Scientist: The binder covers a largely hydrophobic surface of strands, loops and a helix on the target, the epsilon subunit of DNA polymerase III from unclassified Parcubacteria. It is a nanobody, numbered sequentially rather than by an antibody scheme.

The target sequence is: MDFESLKKFNRETIEKMDPIGGLYFIFNDRQEIIFIGKSKNNKKELLKHLNNASNKSGCILKNNPTYFWTGFWLGSESLEDLIEIYNPICNK

The starting nanobody is: QVQLQESGGGLVQAGGSLRLSCAASGYTFSLYIFGWYRQAPGKEREFVAAIDTGGDTEYADSVKGRFTISRDNAKNTVYLQMNSLKPEDTAVYYCAANNYREGPRTYWGQGTQVTVSS

A model of the two together, with the target as the first chain:
């Protein structure tokens, strides 16, 4: 796996993000996907998770969140399909 | 696995036009979502435009109405038509590709320089 594609899940890194929409994936320290989300502003949503301020933040924070990745905002990809494919522990 | 090669950059006067191309090779082109990003010296890389597998598009506010992303699945090529160029558009432009079903990975090209002079 190309580690340069994954970003560190911490406040310093997230605060440098552009406030754009799209998909985001959160990973543990073994690079397993623990949560997949979709937001109109991924920066704001990831900051909410750091602050335990969103519905799934508690699950994310207790599962060793270490990396994240973001993708383009696109209407054709179904979040439900991705959850079925990857079965992240915090999207249950 | 997916390889991307940008072309079409260069020097152009303000108000002019350029068309960037991104040739893709590797797996099936029609399954990929494509985007353009750009990075000016001393600035963070920023989103420019994206096009999904169904042809739906998204643009950064700063380029709406001036730039058009398109794809030609028969030629395995993505385009960025840039009109009414401004000096602020000066940057290295990168093509990017993703297929979320394959994994949360972004493939990047090496970039092409666009320089817009006053």
């Amino acid at each position: 796996m190309d580690f340069e594609s994954l970003k560190k899940f911490n406040r310093e890194t997230i605060e440098k993000m552009d406030p754009i929409g799209g998909l985001y994936f959160i990973f543990n320290d073994r690079q397993e996907i623990i949560f997949i989300g979709k937001s109109k502003n991924n920066k704001k949503e990831l900051l909410k998770h750091l602050n335990n301020a969103s519905n799934k933040s508690g699950c994310i924070l207790k599962n060793n969140p270490t990396y994240f990745w973001t993708g383009f905002w696109l209407g054709s990809e179904s979040l439900e399909d991705l959850i079925e494919i990857y079965n992240p522990i915090c999207n249950k | 696995q997916v390889q991307l090669q940008e072309s079409g950059g260069g020097l152009v006067q303000a108000g002019g036009s350029l068309r960037l191309s991104c040739a893709a090779s590797g797996y099936t082109f029609s399954l990929y979502i494509f985007g353009w990003y750009r990075q000016a010296p001393g600035k963070e890389r920023e989103f420019v435009a994206a096009i999904d597998t169904g042809g739906d598009t998204e643009y950064a506010d700063s380029v709406k109405g001036r730039f058009t992303i398109s794809r030609d699945n028969a030629k395995n090529t993505v385009y960025l038509q840039m009109n009414s160029l401004k000096p602020e558009d000066t940057a290295v432009y990168y093509c990017a590709a993703n297929n979320y079903r394959e994994g949360p990975r972004t493939y990047w090209g090496q970039g092409t320089q666009v320089t817009v002079s006053s």

Colleague: All the structures and binding effects here are computed, not measured in a laboratory. Initially, the binder's CDR3 loop lies across the target's Trp69 and Tyr86, while CDR2 meets the target loop from Phe72 to Ser76.

Scientist: Is Y100R/P104D, in CDR3, a neutral change for binding?

Colleague: No, it's predicted to be detrimental, with no reliable placement on the target. The binder's Tyr100 normally nestles among the target's Leu23, Trp69 and Leu82, while its Pro104 rests on Phe25, Phe27 and Trp69. Charges probably suit these greasy surfaces poorly, though either swap could be responsible.

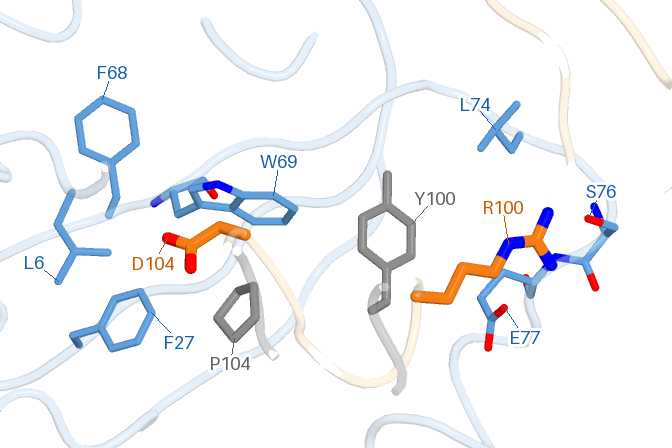
Y100R/P104D overlaid on the earlier pose near the target's Phe27, Trp69 and Leu74, with old side chains gray, new ones orange and target residues blue. Dashes in these pictures mark polar contacts in a single prediction; only those that persist from model to model count as bonds in the text.

Scientist: With P104V/R105M, does the binder hold on any differently?

Colleague: Yes, its predicted hold is far weaker, and no dependable pose emerges. The binder's Arg105 only grazes the target's Ser5 and Trp69. Valine keeps position 104 hydrophobic, so proline's shape or rigidity may matter, but methionine's part can't be separated out.

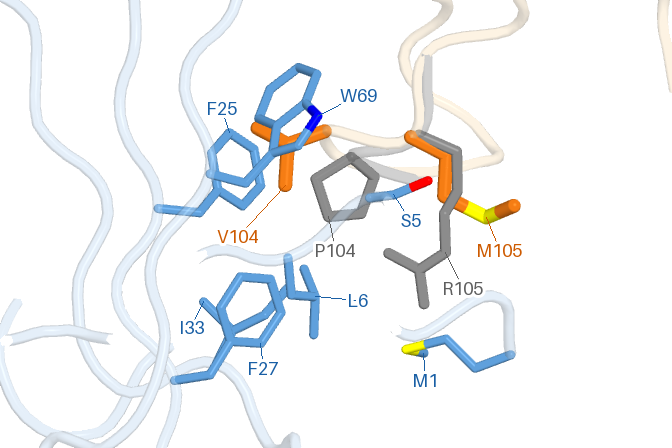
P104V/R105M overlaid on the earlier pose beside the target's Ser5, Phe25, Phe27 and Trp69.

Scientist: How does D56N/E58K, in CDR2, alter the interaction?

Colleague: The modelled interaction is enhanced, making this mutant the current lead. The binder's Asp56 had no consistent contact, whereas asparagine hydrogen-bonds to the target's Ser76 and Leu74 backbone. At binder position 58, lysine rests against Leu74, giving up glutamate's hydrogen bond to Trp73. Shedding negative charge may also help near the target's Glu77, although the binder's Arg101 loses its salt bridge there.

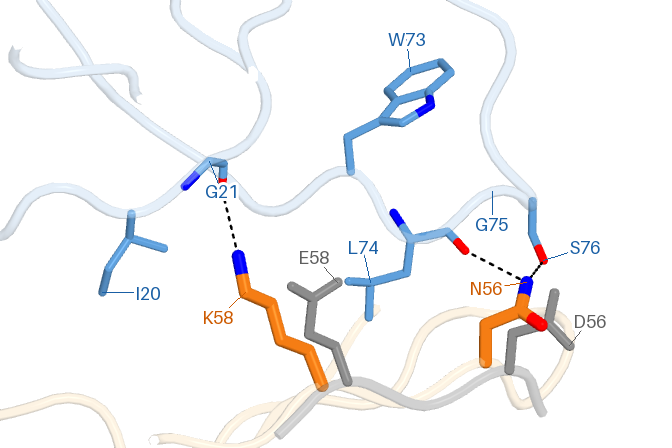
D56N/E58K beside the target's Trp73, Leu74 and Ser76.

Scientist: What does N56H/R105I do to affinity?

Colleague: It sharply reduces predicted affinity, leaving the pose uncertain. Histidine may not reproduce the binder's Asn56 hydrogen bonds to the target's Leu74 and Ser76. Isoleucine also replaces the lightly engaged Arg105 in CDR3, so the cause is ambiguous.

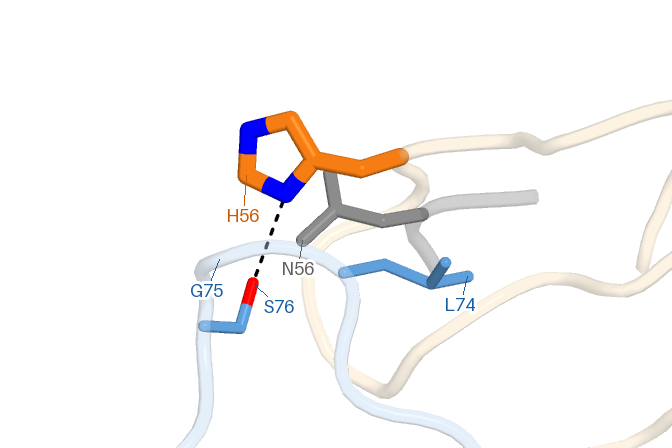
N56H near the target's Leu74, Gly75 and Ser76.

Scientist: Could D52Y/Y107H boost binding?

Colleague: No, the prediction is much weaker binding, without a settled pose. In the current lead, CDR2's Asp52 hydrogen-bonds to the side chain and backbone of the target's Ser76, despite the like charge of Glu77 nearby. Tyrosine may be too bulky there. The binder's Tyr107 has no lasting target contact, but could support CDR3.

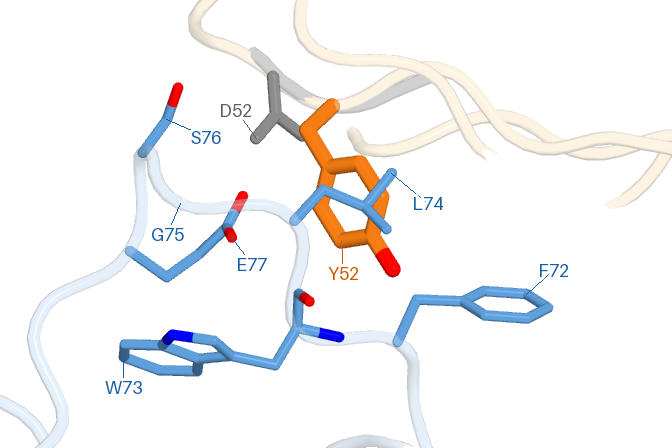
D52Y overlaid on the earlier pose by the target's Leu74, Ser76 and Glu77.

Scientist: Where does D52L/Y100K fall: stronger, weaker or unchanged?

Colleague: Far weaker in the prediction, with no trustworthy docking. Leucine's side chain cannot make the binder's Asp52 hydrogen bonds. Lysine lacks the ring that its Tyr100 sets against the target's Leu23, Trp69 and Leu82. Either loss might suffice.

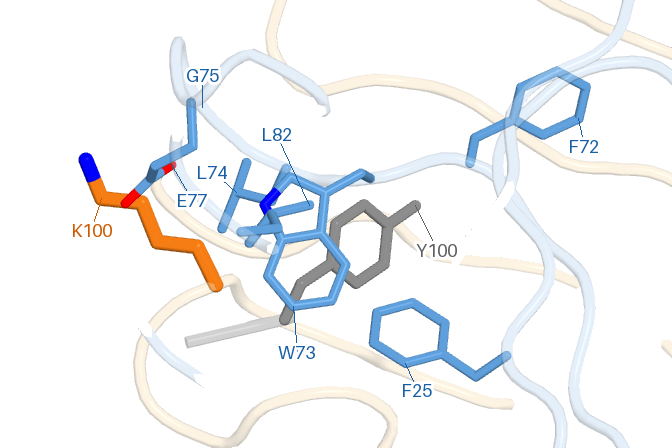
Y100K near the target's Phe25, Phe72 and Leu82.

Scientist: Is T57V/E102V neutral?

Colleague: No, it's computed to be beneficial, and becomes the current lead. Before and after, CDR2 position 57 just brushes the target's Leu74 and CDR3 position 102 its Tyr86. The binder's Tyr100 even loses contact with Glu77, so the contacts don't explain the gain. Removing an acid near the target's acidic helix is one possibility.

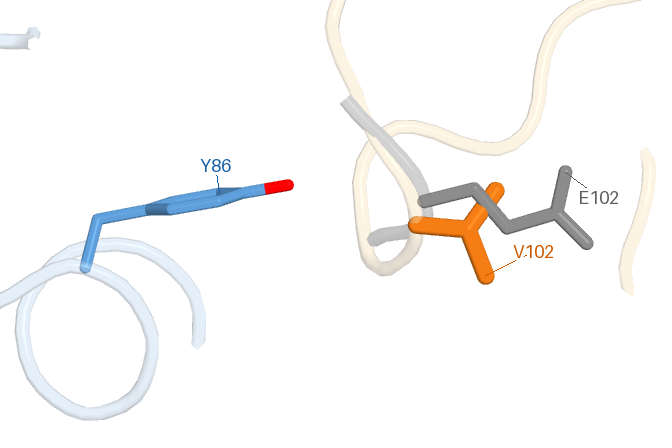
E102V beside the target's Tyr86.

Scientist: Does N98E/G103R, in CDR3, change the binder's grip?

Colleague: Yes, it's expected to hold better, and takes over as the current lead. The binder's Asn98 hardly reached the target's Trp69. The longer glutamate lies along Trp69, Gly71 and Phe72 and hydrogen-bonds to the Phe72 backbone. The binder's Arg103 keeps glycine's backbone bond to the target's Tyr86. The new contacts point toward glutamate, but arginine may contribute.

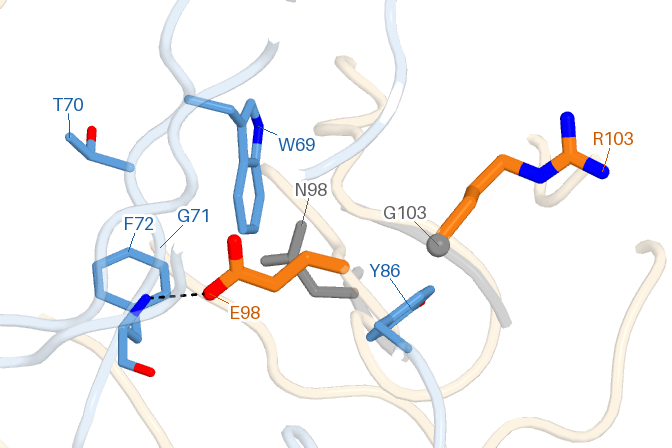
N98E/G103R with the target's Trp69, Gly71, Phe72 and Tyr86.

Scientist: How does G35R/R103K affect the interaction?

Colleague: The predicted interaction is greatly diminished. Arginine at CDR1 position 35 presses on the target's Phe72, which glycine scarcely met, while the binder's Ile33 and Tyr37 lose that ring. This suggests crowding. The binder's Lys103 retains the backbone bond to the target's Tyr86.

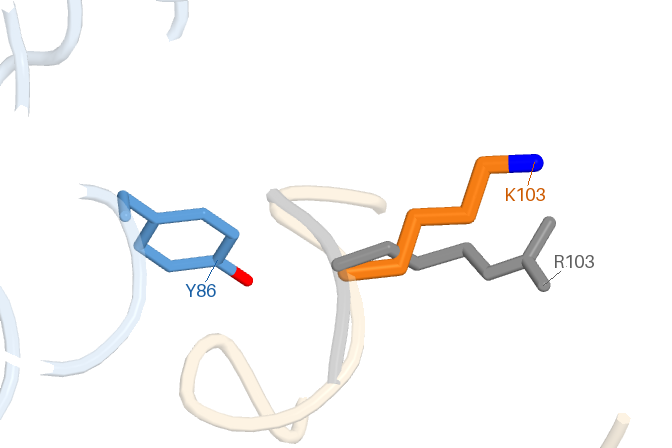
R103K next to the target's Tyr86.

Scientist: And what happens to affinity with Y100P/P104S?

Colleague: Computed affinity drops steeply, and the binder finds no convincing position. Proline at binder position 100 removes the aromatic ring and the hydroxyl, and can't donate a backbone hydrogen bond. Serine at 104 offers little to the target's Phe25, Phe27, Ile33 and Trp69. Both probably undermine hydrophobic packing.

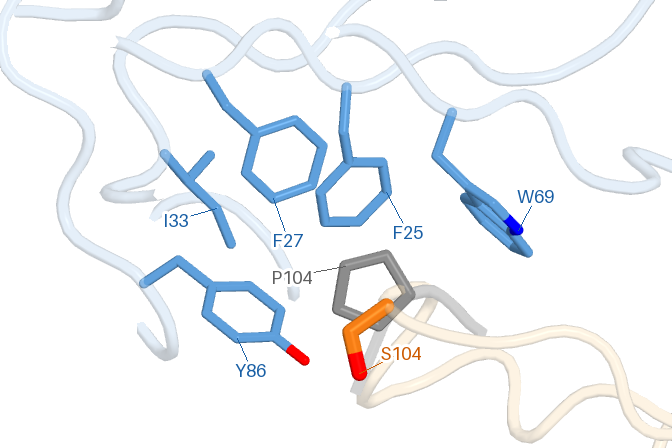
P104S overlaid on the earlier pose among the target's Phe25, Phe27, Ile33 and Trp69.

Scientist: Might G54P/R105Q strengthen binding?

Colleague: No, it's predicted to weaken it. In CDR2, proline touches the target's Ser76 but lacks glycine's backbone hydrogen bond to it. The binder's Asp52 loses its bond to the Ser76 backbone, and its Asn56 no longer bonds to Leu74 or Ser76, suggesting a distorted turn. The binder's Gln105 stays as peripheral as arginine.

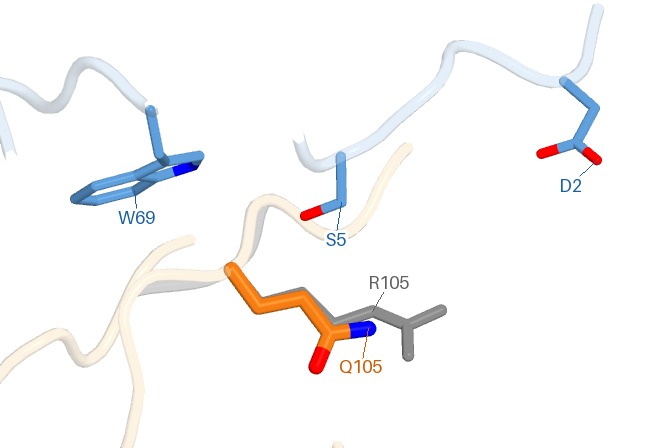
R105Q near the target's Asp2, Ser5 and Trp69.

Scientist: Stronger, weaker or no change for E98P/P104G?

Colleague: A much weaker binder, as modelled, with an unresolved pose. Proline can't supply the binder's Glu98 side-chain bond to the target's Phe72 backbone. Glycine at binder position 104 removes the ring facing the target's aromatic cluster and may loosen CDR3.

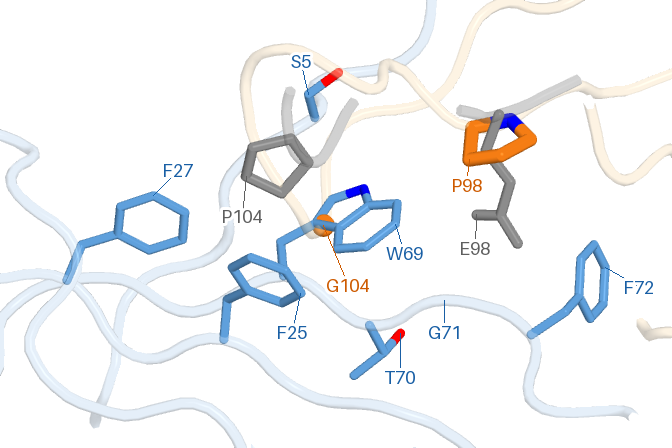
E98P/P104G overlaid on the earlier pose by the target's Phe25, Phe27, Trp69 and Phe72.

Scientist: Does E98Y/R105K leave binding as it is?

Colleague: No, it's predicted to be highly detrimental. Yet the binder's Tyr98 keeps glutamate's packing and its bond to the target's Phe72 backbone, and Lys105 still skims the target's Trp69. Elsewhere, the binder's Ile33 loses the target's Phe72 and its Tyr94 loses Phe3. Extra bulk may shift the fit, but the contacts explain little of so large a drop.

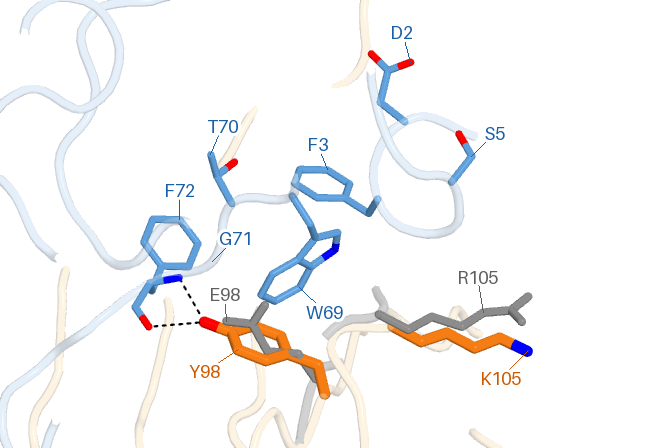
E98Y/R105K with the target's Ser5, Trp69, Gly71 and Phe72.

Scientist: Does A50K/V102I hold the target differently?

Colleague: Yes, it loses much of its expected hold, and no pose is credible. CDR2's small Ala50 sits against the target's Phe72 and Leu74, where a long, charged lysine probably fits badly. Isoleucine looks milder, replacing the binder's Val102, which bonds to the target's Tyr86 through its backbone, but it isn't tested alone.

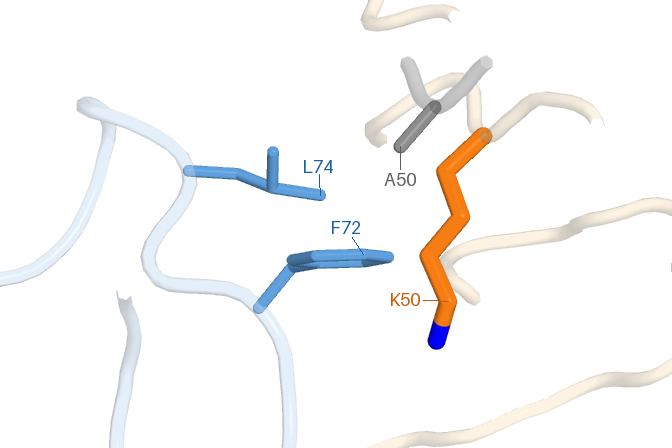
A50K against the target's Phe72 and Leu74.

Scientist: What is the effect of E98D/R103E on the interaction?

Colleague: It's strongly diminished in the prediction. The binder's Asp98 still meets the target's Trp69 but loses Gly71 and Phe72, hydrogen bond included, apparently for lack of reach. The binder's Glu103 keeps the backbone bond to the target's Tyr86, though its reversed charge may be unwelcome near that acidic helix.

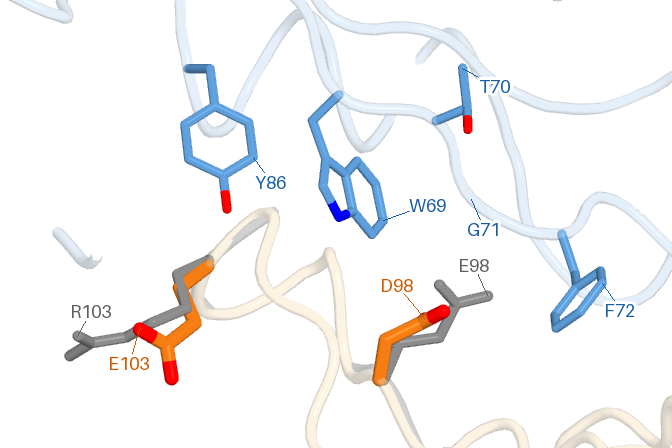
E98D/R103E beside the target's Trp69, Gly71, Phe72 and Tyr86.

Scientist: What does F34E/V57L do to affinity?

Colleague: It lowers predicted affinity. Before and after, CDR1 position 34 makes only glancing contact with the target's Phe72, as does CDR2 position 57 with Leu74. The framework's Arg45 and Tyr94 lose the target's Phe3 and Met1, respectively. Position 34 usually faces a nanobody's core, so a buried charge might act indirectly.

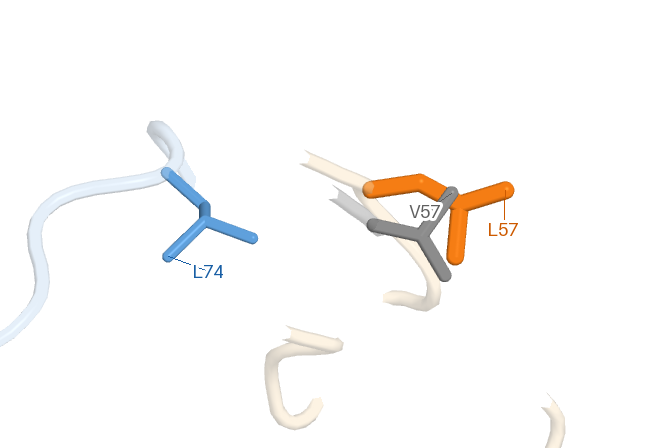
V57L near the target's Leu74.

Scientist: Which design comes out best overall?

Colleague: The one carrying D56N/E58K, T57V/E102V and N98E/G103R. Its predicted binding is far better than the starting design's, with a confidently modelled interface.

Its sequence is: QVQLQESGGGLVQAGGSLRLSCAASGYTFSLYIFGWYRQAPGKEREFVAAIDTGGNVKYADSVKGRFTISRDNAKNTVYLQMNSLKPEDTAVYYCAAENYRVRPRTYWGQGTQVTVSS

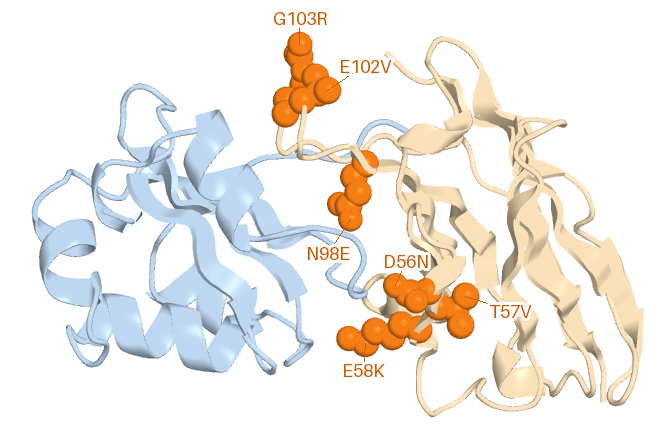
The final complex, with the target pale blue, the binder pale orange and side chains that differ from the start as orange spheres.

Scientist: So what does this target want from a binder?

Colleague: The predictions favor a CDR3 with aromatic Tyr100 against the target's Leu23, Trp69 and Leu82, and compact, rigid Pro104 against its Phe25 and Phe27. The binder's Glu98 appears to combine enough reach for the target's Phe72 backbone with modest bulk. Binder residues 100 to 103 offer backbone hydrogen bonds to the target's Tyr86, and Arg101 pairs with the target's Glu77 and Asp81.

In CDR2, they favor small polar Asp52 and Asn56, with Gly54 between, bonding to the target's loop around Ser76, and Lys58 alongside the target's Leu74. Small residues at binder positions 35 and 50 seem to leave room for the target's Phe72.

They disfavor charges on the hydrophobic patches, bulk around Phe72, proline in the CDR2 turn, and losing the binder's Tyr100 or Pro104. Every swap comes paired with another, so these preferences remain inferences.